Client: Here is the target, a PTS EIIA type-4 domain-containing protein from Bacillota: MEKFNIVIGTHGRFGEELVNSARMIAGALENVQCCSLLPEYSFEDYMKLADETMCTKEGFTIVLVDLYGGTPCNVFTVMSRKYHYPVLTGLNLPMLIDLYLKLSNMDEADLDEEALLRETMETLQTSCVHTNTQLES

And here is the starting nanobody: QVQLVESGGALVQPGGSLRLSCAASGFTKPPREARWYRQAPGKEREWVAGMLLSSGDTSYEDSVKGRFTISRDDARNTVYLQMNSLKPEDTAVYYCNVQRLRAYWGQGTQVTVSS

Predicted starting complex, target first:
Amino acid sequence: MEKFNIVIGTHGRFGEELVNSARMIAGALENVQCCSLLPEYSFEDYMKLADETMCTKEGFTIVLVDLYGGTPCNVFTVMSRKYHYPVLTGLNLPMLIDLYLKLSNMDEADLDEEALLRETMETLQTSCVHTNTQLES
Amino acid sequence: QVQLVESGGALVQPGGSLRLSCAASGFTKPPREARWYRQAPGKEREWVAGMLLSSGDTSYEDSVKGRFTISRDDARNTVYLQMNSLKPEDTAVYYCNVQRLRAYWGQGTQVTVSS
Repeated sequence: MEKFNIVIGTHGRFGEELVNSARMIAGALENVQCCSLLPEYSFEDYMKLADETMCTKEGFTIVLVDLYGGTPCNVFTVMSRKYHYPVLTGLNLPMLIDLYLKLSNMDEADLDEEALLRETMETLQTSCVHTNTQLES
Repeated sequence: QVQLVESGGALVQPGGSLRLSCAASGFTKPPREARWYRQAPGKEREWVAGMLLSSGDTSYEDSVKGRFTISRDDARNTVYLQMNSLKPEDTAVYYCNVQRLRAYWGQGTQVTVSS
């Protein structure tokens, strides 16, 4: 039984390939669906795709989008007034994997949405490391 | 465990009103959102209305805006759907959905709008 959903909205198939990469590291990711904005899509086509996707989601749902202010961001943010899900921007691989693993290991009583969002944003914000400085010894 | 018990469905004439109720029990933590869905014969289940329980923010499908109101009574752990100005197109089985991490469903209550 599905107990959460992650929906990914990106320009092009970036999100689909990101999910493929995440599967190499974290396994099946069966609660993750992508809404890819393809070049032939109008804004209206993408809004319809998003609405059709979100109307089927049952249980806690969180949306991750690639670019703040882009079409996926704007469409899912406006639609969050209808289906009441949080939206985070700046999707990257550490963010997706960390979020997925937390939700997958969560019991019903453990959900704290504000803490989950804060932790997910922190993972994103700290995922960029200037690794050359780690060669010091 | 979690149970949702729906009531209030009936046969009514066009222009009439009904109030549906959804009594929830078995939650150990407050649920996050309540929703109403409906399914007409031969059609897919469709979302009708929702309420984010922390804020009371509500949302409605376009065809029911201004006619339907979702509300709640926290003391009774009950969610309502007030349906006014009913039309034959509103005929369906109405389902309560309540969720936190998981989604829970009632068994449905039949609403029939017919002269």

Where do they meet?

Consultant: The nanobody's CDR1, CDR2 and framework meet the target around Lys82, Tyr83 and His84. CDR3 reaches the target's N-terminus and its loops around Glu58 and Glu108. Numbering runs sequentially along each chain, without an antibody scheme. All structures and binding effects here are computed, and none has been tested experimentally.

Client: Round 1 is Arg102Lys in CDR3. The arginine rests against target Lys3, and its backbone hydrogen-bonds to target Glu108.

Consultant: The edit is predicted to be neutral, so the starting design stays. Lysine keeps both contacts and also leans on Glu108. One long, positive side chain apparently serves as well as the other.

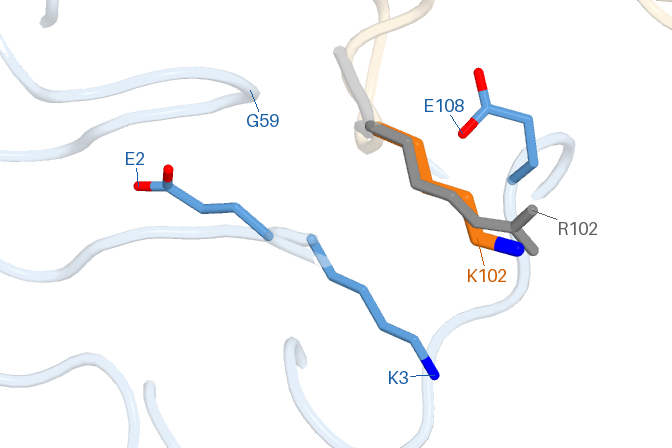
Arg102Lys near target Lys3 and Glu108, with the old side chain gray, the new one orange and target residues blue. Only one of the repeated predictions is pictured each time, with dashes for its possible hydrogen bonds; only those that persist from model to model count as bonds in the text.

Client: Round 2 combines Leu52Trp and Asp57Tyr in CDR2. The leucine sits against target His84, which the aspartate only grazes.

Consultant: The pair ranks far worse, and no reliable bound structure emerges. Two large rings may crowd His84, but their effects cannot be separated.

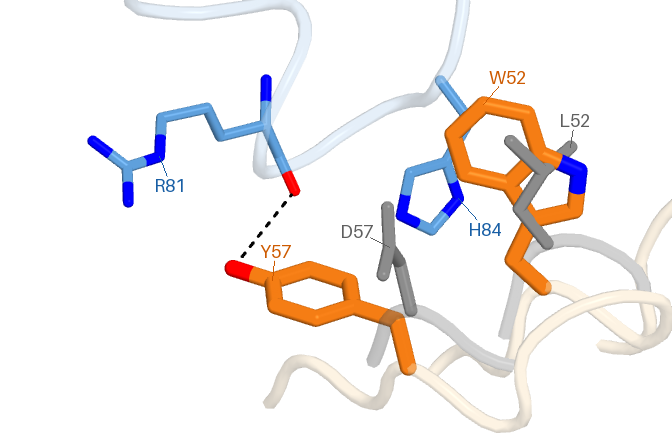
Leu52Trp and Asp57Tyr with target Arg81 and His84.

Client: What about Arg35Val, Asp57Glu and Tyr104Gly in round 3? Arg35, in CDR1, hydrogen-bonds to the backbone of target Lys57 and Tyr83. Asp57 brushes target His84, and Tyr104, in CDR3, brushes target Glu108.

Consultant: This variant is predicted to bind much more weakly, and its placement is uncertain. Valine cannot make arginine's side-chain hydrogen bonds, a plausible cause, though the other edits may contribute.

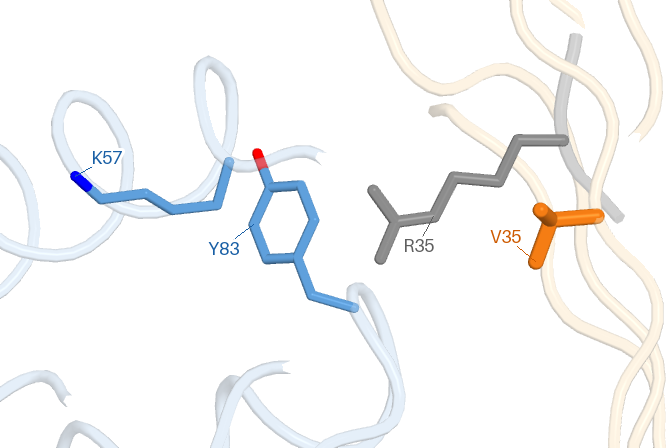
Arg35Val with target Lys57 and Tyr83.

Client: Round 4 is Glu33Gln in CDR1, where the glutamate lies against target His84 and hydrogen-bonds to it.

Consultant: Predicted affinity increases, making this the best design so far. Glutamine still lies against His84, though without that hydrogen bond, so the contacts don't explain the gain. Perhaps an uncharged amide of similar size is easier to bury here.

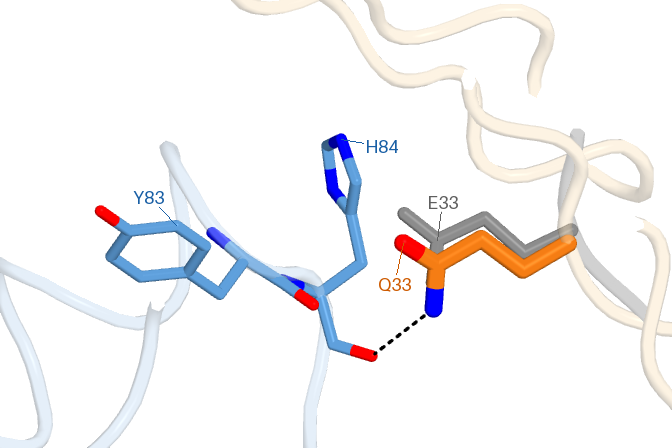
Glu33Gln beside target Tyr83 and His84.

Client: Round 5 pairs Lys29Trp with Arg35Val, both in CDR1. Lys29 touches target Ala109, while Arg35 bonds to the target backbone at Lys57 and Tyr83.

Consultant: It scores far below the best design so far, with no dependable binding arrangement. Both variants carrying Val35 fare badly, which suggests the arginine matters, although neither isolates it.

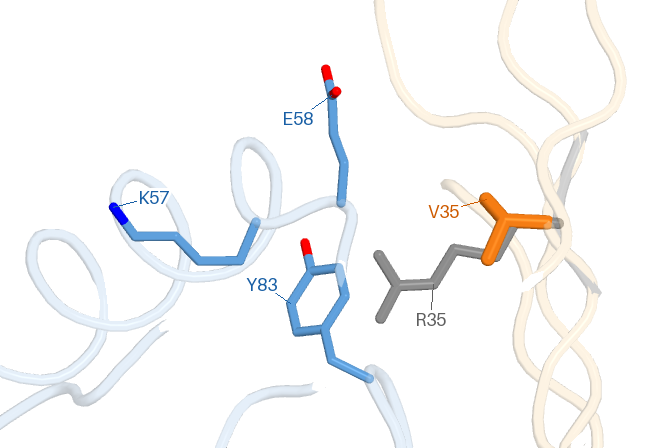
Arg35Val overlaid on the earlier design's pose, with target Lys57, Glu58 and Tyr83.

Client: Round 6 brings Gln33Leu, Asp57Asn and Arg100Thr. Gln33 contacts target His84, and Asp57 skims it. Arg100, in CDR3, hydrogen-bonds to the backbone of target Glu108 and Leu111 and rests on Leu111.

Consultant: The combination ranks worse. Leu33 and Asn57 keep their predecessors' contacts, while Thr100 bonds to Glu108 but misses Leu111. Binder Arg35 switches its backbone bond from target Tyr83 to Glu58, and binder Trp47 leaves Tyr83. Threonine's shorter reach or the looser hold on Tyr83 could be responsible.

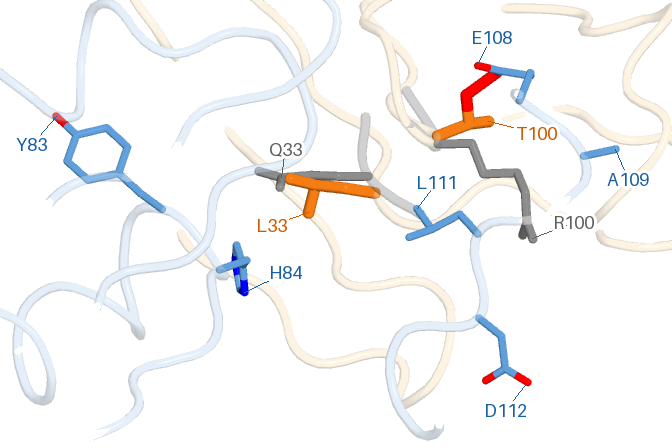
Arg100Thr and Gln33Leu with target Tyr83, His84, Glu108 and Leu111.

Client: Round 7 is Arg32Gln with Asn97Asp. Arg32, in CDR1, lies on target Phe60, hydrogen-bonds to the His84 backbone and forms a salt bridge with Glu113. Asn97, in CDR3, has no consistent target contact.

Consultant: Predicted affinity decreases sharply, and the complex is poorly defined. Glutamine cannot form the salt bridge, and aspartate adds negative charge against an acidic target. Either could hurt.

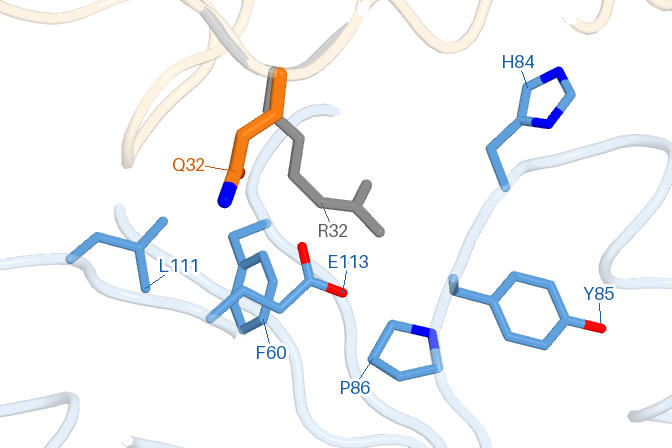
Arg32Gln overlaid on the earlier design's pose, with target Phe60, His84 and Glu113.

Client: And Leu101Tyr in round 8? This CDR3 leucine nestles among target Lys3, Met106 and Glu108, and its backbone hydrogen-bonds to target Phe60 and Glu108.

Consultant: That edit alone is predicted to be strongly deleterious, leaving no trustworthy structure. A rigid ring with a polar tip probably fits poorly here and may displace the backbone bonds.

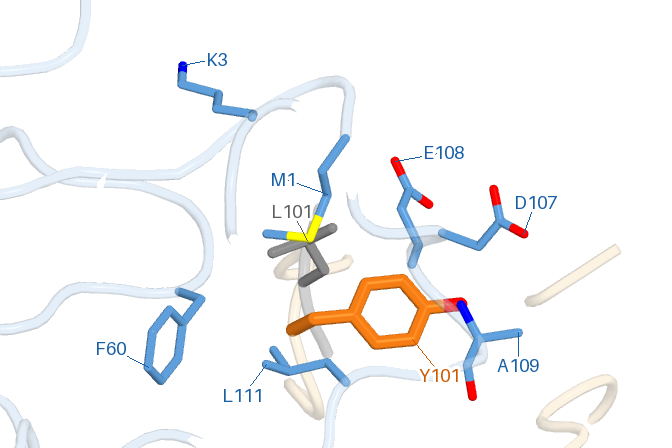
Leu101Tyr among target Lys3, Phe60 and Glu108.

Client: Round 9 combines Pro31Gly, Ser55Thr and Ala103Gly. Pro31 in CDR1 and Ser55 in CDR2 make no lasting target contact. Ala103, in CDR3, sits against target Glu58.

Consultant: The variant is predicted to bind more tightly, and all three edits carry forward. Gly31 and Thr55 also lack steady contacts, while Gly103 lightly touches target Met1, Glu2, Glu58 and Gly59. Losing the methyl group may let CDR3 settle closer, but no edit can be credited individually.

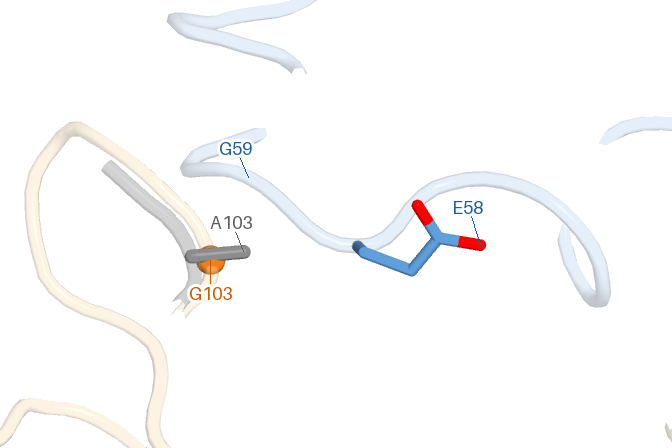
Ala103Gly beside target Glu58 and Gly59.

Client: Round 10 is Arg32Lys, Leu101Phe and Arg102Lys. Arg32 engages target Phe60, His84 and Glu113. Leu101 contacts target Met106 and Glu108 and pairs backbones with Phe60. Arg102 now lies against target Met1 and Lys3, with backbone bonds to Lys3 and Glu108.

Consultant: This scores far below the best design so far. Lys32 keeps only the salt bridge, and Lys102 only the Met1 contact. Phe101 keeps its contacts and adds target Phe4, Leu103 and Leu111, plus packing against Phe60. That extra nonpolar contact apparently cannot offset the lost hydrogen bonds, and the ring may itself disturb the loop.

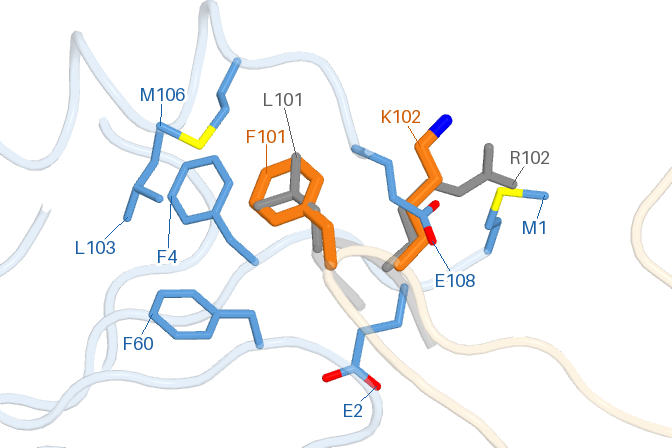
Leu101Phe and Arg102Lys with target Met1, Phe4, Phe60, Met106 and Glu108.

Client: Round 11 has Arg35Met, Ser59Lys and Gly103Ala. Arg35 bonds to the backbone of target Lys57 and Tyr83. Ser59, in CDR2, touches target Lys82 and bonds to its backbone. Gly103 grazes the target's N-terminus, Glu58 and Gly59.

Consultant: It ranks far worse, without a convincing bound position. Methionine lacks arginine's hydrogen-bond donors, Lys59 could be repelled by target Lys82, and alanine restores the methyl group. Any of these might contribute.

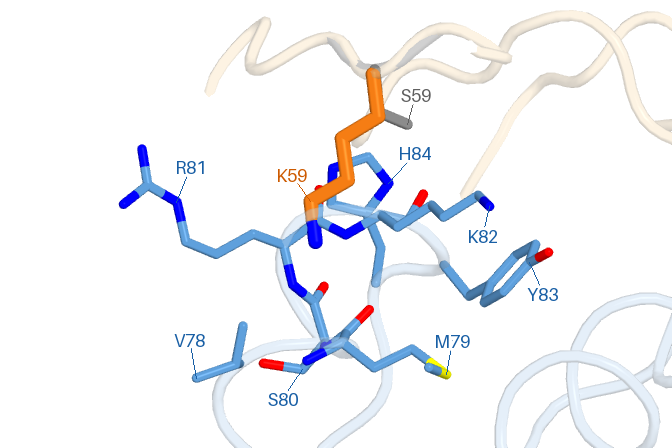
Ser59Lys overlaid on the earlier design's pose, with target Arg81, Lys82 and Tyr83.

Client: Round 12 pairs Leu52Ala with Tyr104Leu. Leu52 covers target His84. Tyr104 now rests on target Met1 and Glu108, hydrogen-bonding to the latter.

Consultant: Much weaker binding is predicted, and the docking is uncertain. Alanine probably leaves His84 less covered, while leucine has neither tyrosine's flat ring nor its hydroxyl.

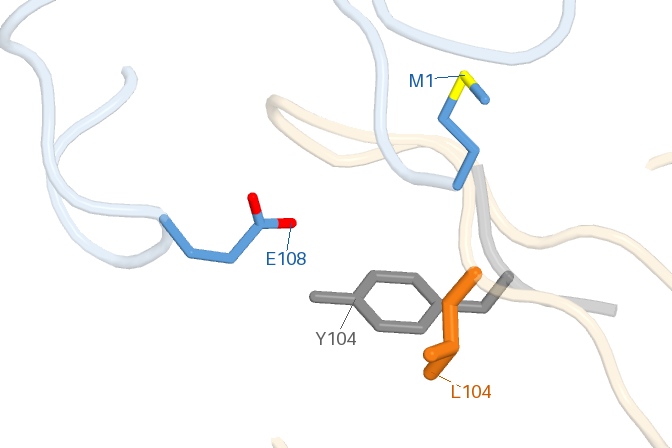
Tyr104Leu with target Met1 and Glu108.

Client: Round 13 is Gly31Pro with Arg102His. Gly31 has no steady partner. Arg102 contacts target Met1 and Lys3, and its backbone bonds to Lys3 and Glu108.

Consultant: Together they are predicted to be beneficial, giving a new best design so far. The restored proline makes no steady contact. His102 gives up Lys3, keeps Met1 and the Glu108 bond, and adds a side-chain bond to Glu108. Binder Tyr37 and Asn97 gain bonds to the backbone of target Cys55 and Glu58, respectively, and binder Gln99 meets Glu58. The compact histidine may seat CDR3 better, though proline could help by stiffening CDR1.

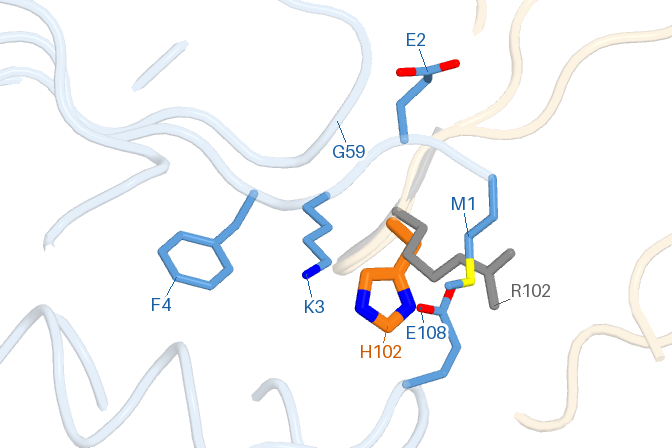
Arg102His with target Met1, Lys3 and Glu108.

Client: Round 14 is Gly103Tyr. The glycine now forms a backbone-to-backbone hydrogen bond with target Glu2.

Consultant: Predicted affinity decreases greatly. Tyrosine presses against target Glu2, Glu58 and Gly59, but the backbone bond disappears, as do the new contacts of binder Tyr37, Asn97 and Gln99. Despite gains elsewhere along CDR3, the ring seems to wedge this region apart.

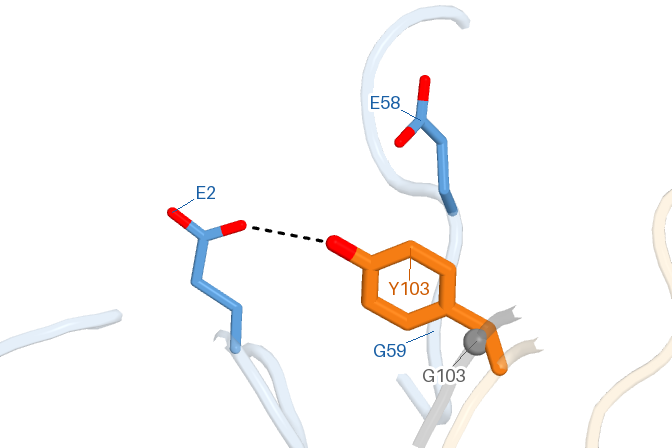
Gly103Tyr with target Glu2, Glu58 and Gly59.

Client: What of Gln33Tyr in round 15? The glutamine lies against target His84 and now bonds to the backbone of Tyr83 and His84.

Consultant: It ranks far worse. Tyrosine contacts Tyr83 and His84 and hydrogen-bonds to His84 and the target's Lys82 backbone, but glutamine's backbone bonds are gone. Binder Arg35 again shifts from target Tyr83 to Glu58, so the ring probably disrupts a closely fitted polar network.

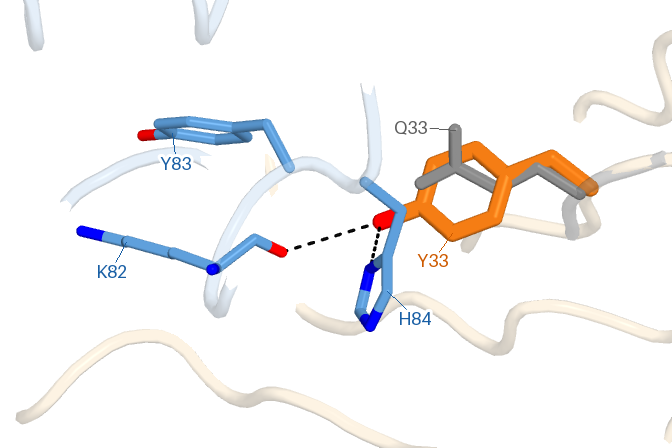
Gln33Tyr with target Lys82, Tyr83 and His84.

Client: Round 16 combines Asn97Gln and Tyr104Glu. Asn97 bonds to the backbone of target Glu58, and Tyr104 rests on target Met1 and Glu108.

Consultant: This variant scores far below the best design so far. Gln97 keeps its bond, but Glu104 has no stable contact, and binder Gln33, Gln99 and Arg100 lose some packing. Losing the ring and placing a negative charge near Glu108 is the likelier cause, though it isn't isolated.

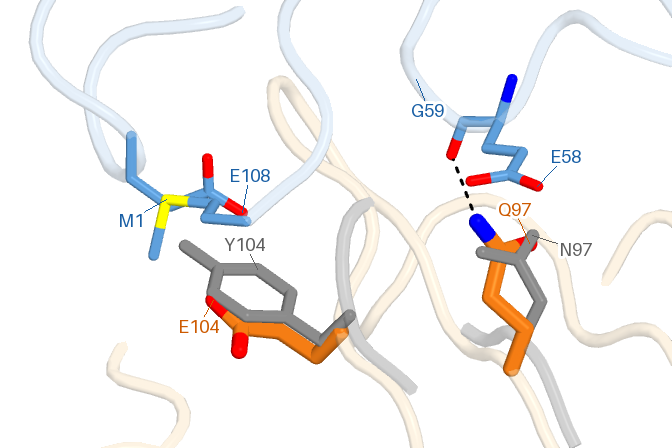
Tyr104Glu and Asn97Gln with target Met1, Glu58 and Glu108.

Client: Which design comes out best overall?

Consultant: The one from round 13, carrying Glu33Gln, Ser55Thr, Arg102His and Ala103Gly. It ranks far better than the start, with a confidently modelled interface. Its sequence is: QVQLVESGGALVQPGGSLRLSCAASGFTKPPRQARWYRQAPGKEREWVAGMLLSTGDTSYEDSVKGRFTISRDDARNTVYLQMNSLKPEDTAVYYCNVQRLHGYWGQGTQVTVSS

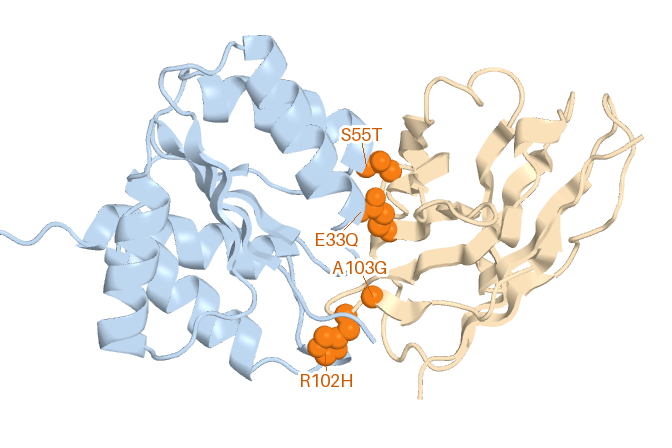
The final complex, with the target pale blue, the binder pale orange and side chains that differ from the start as orange spheres.

Client: So what does this target want from a binder?

Consultant: The predictions favor hydrogen bonds to its exposed backbone, backed by snug packing. In the binder, that means arginines at 32, 35 and 100, with Arg32 also pairing with target Glu113. Around target Lys82 to His84, they favor neutral, polar Gln33, medium-sized Leu52, small Ser59 and the framework's Trp47. In CDR3, they favor aliphatic Leu101, a hydrogen-bonding His102 and aromatic Tyr104 around target Glu108, with Gly103 leaving room for backbone pairing with target Glu2.

The clearest things to avoid are tyrosines at binder positions 33, 101 and 103, each predicted to be strongly deleterious alone. Removing those arginines or adding negative charge to CDR3 also looks unfavorable, though that evidence, like the case for Leu52, Ser59, His102 and Tyr104, comes from combined edits, and Trp47 is never varied. Extra bulk tends to rank worse when it costs backbone hydrogen bonds.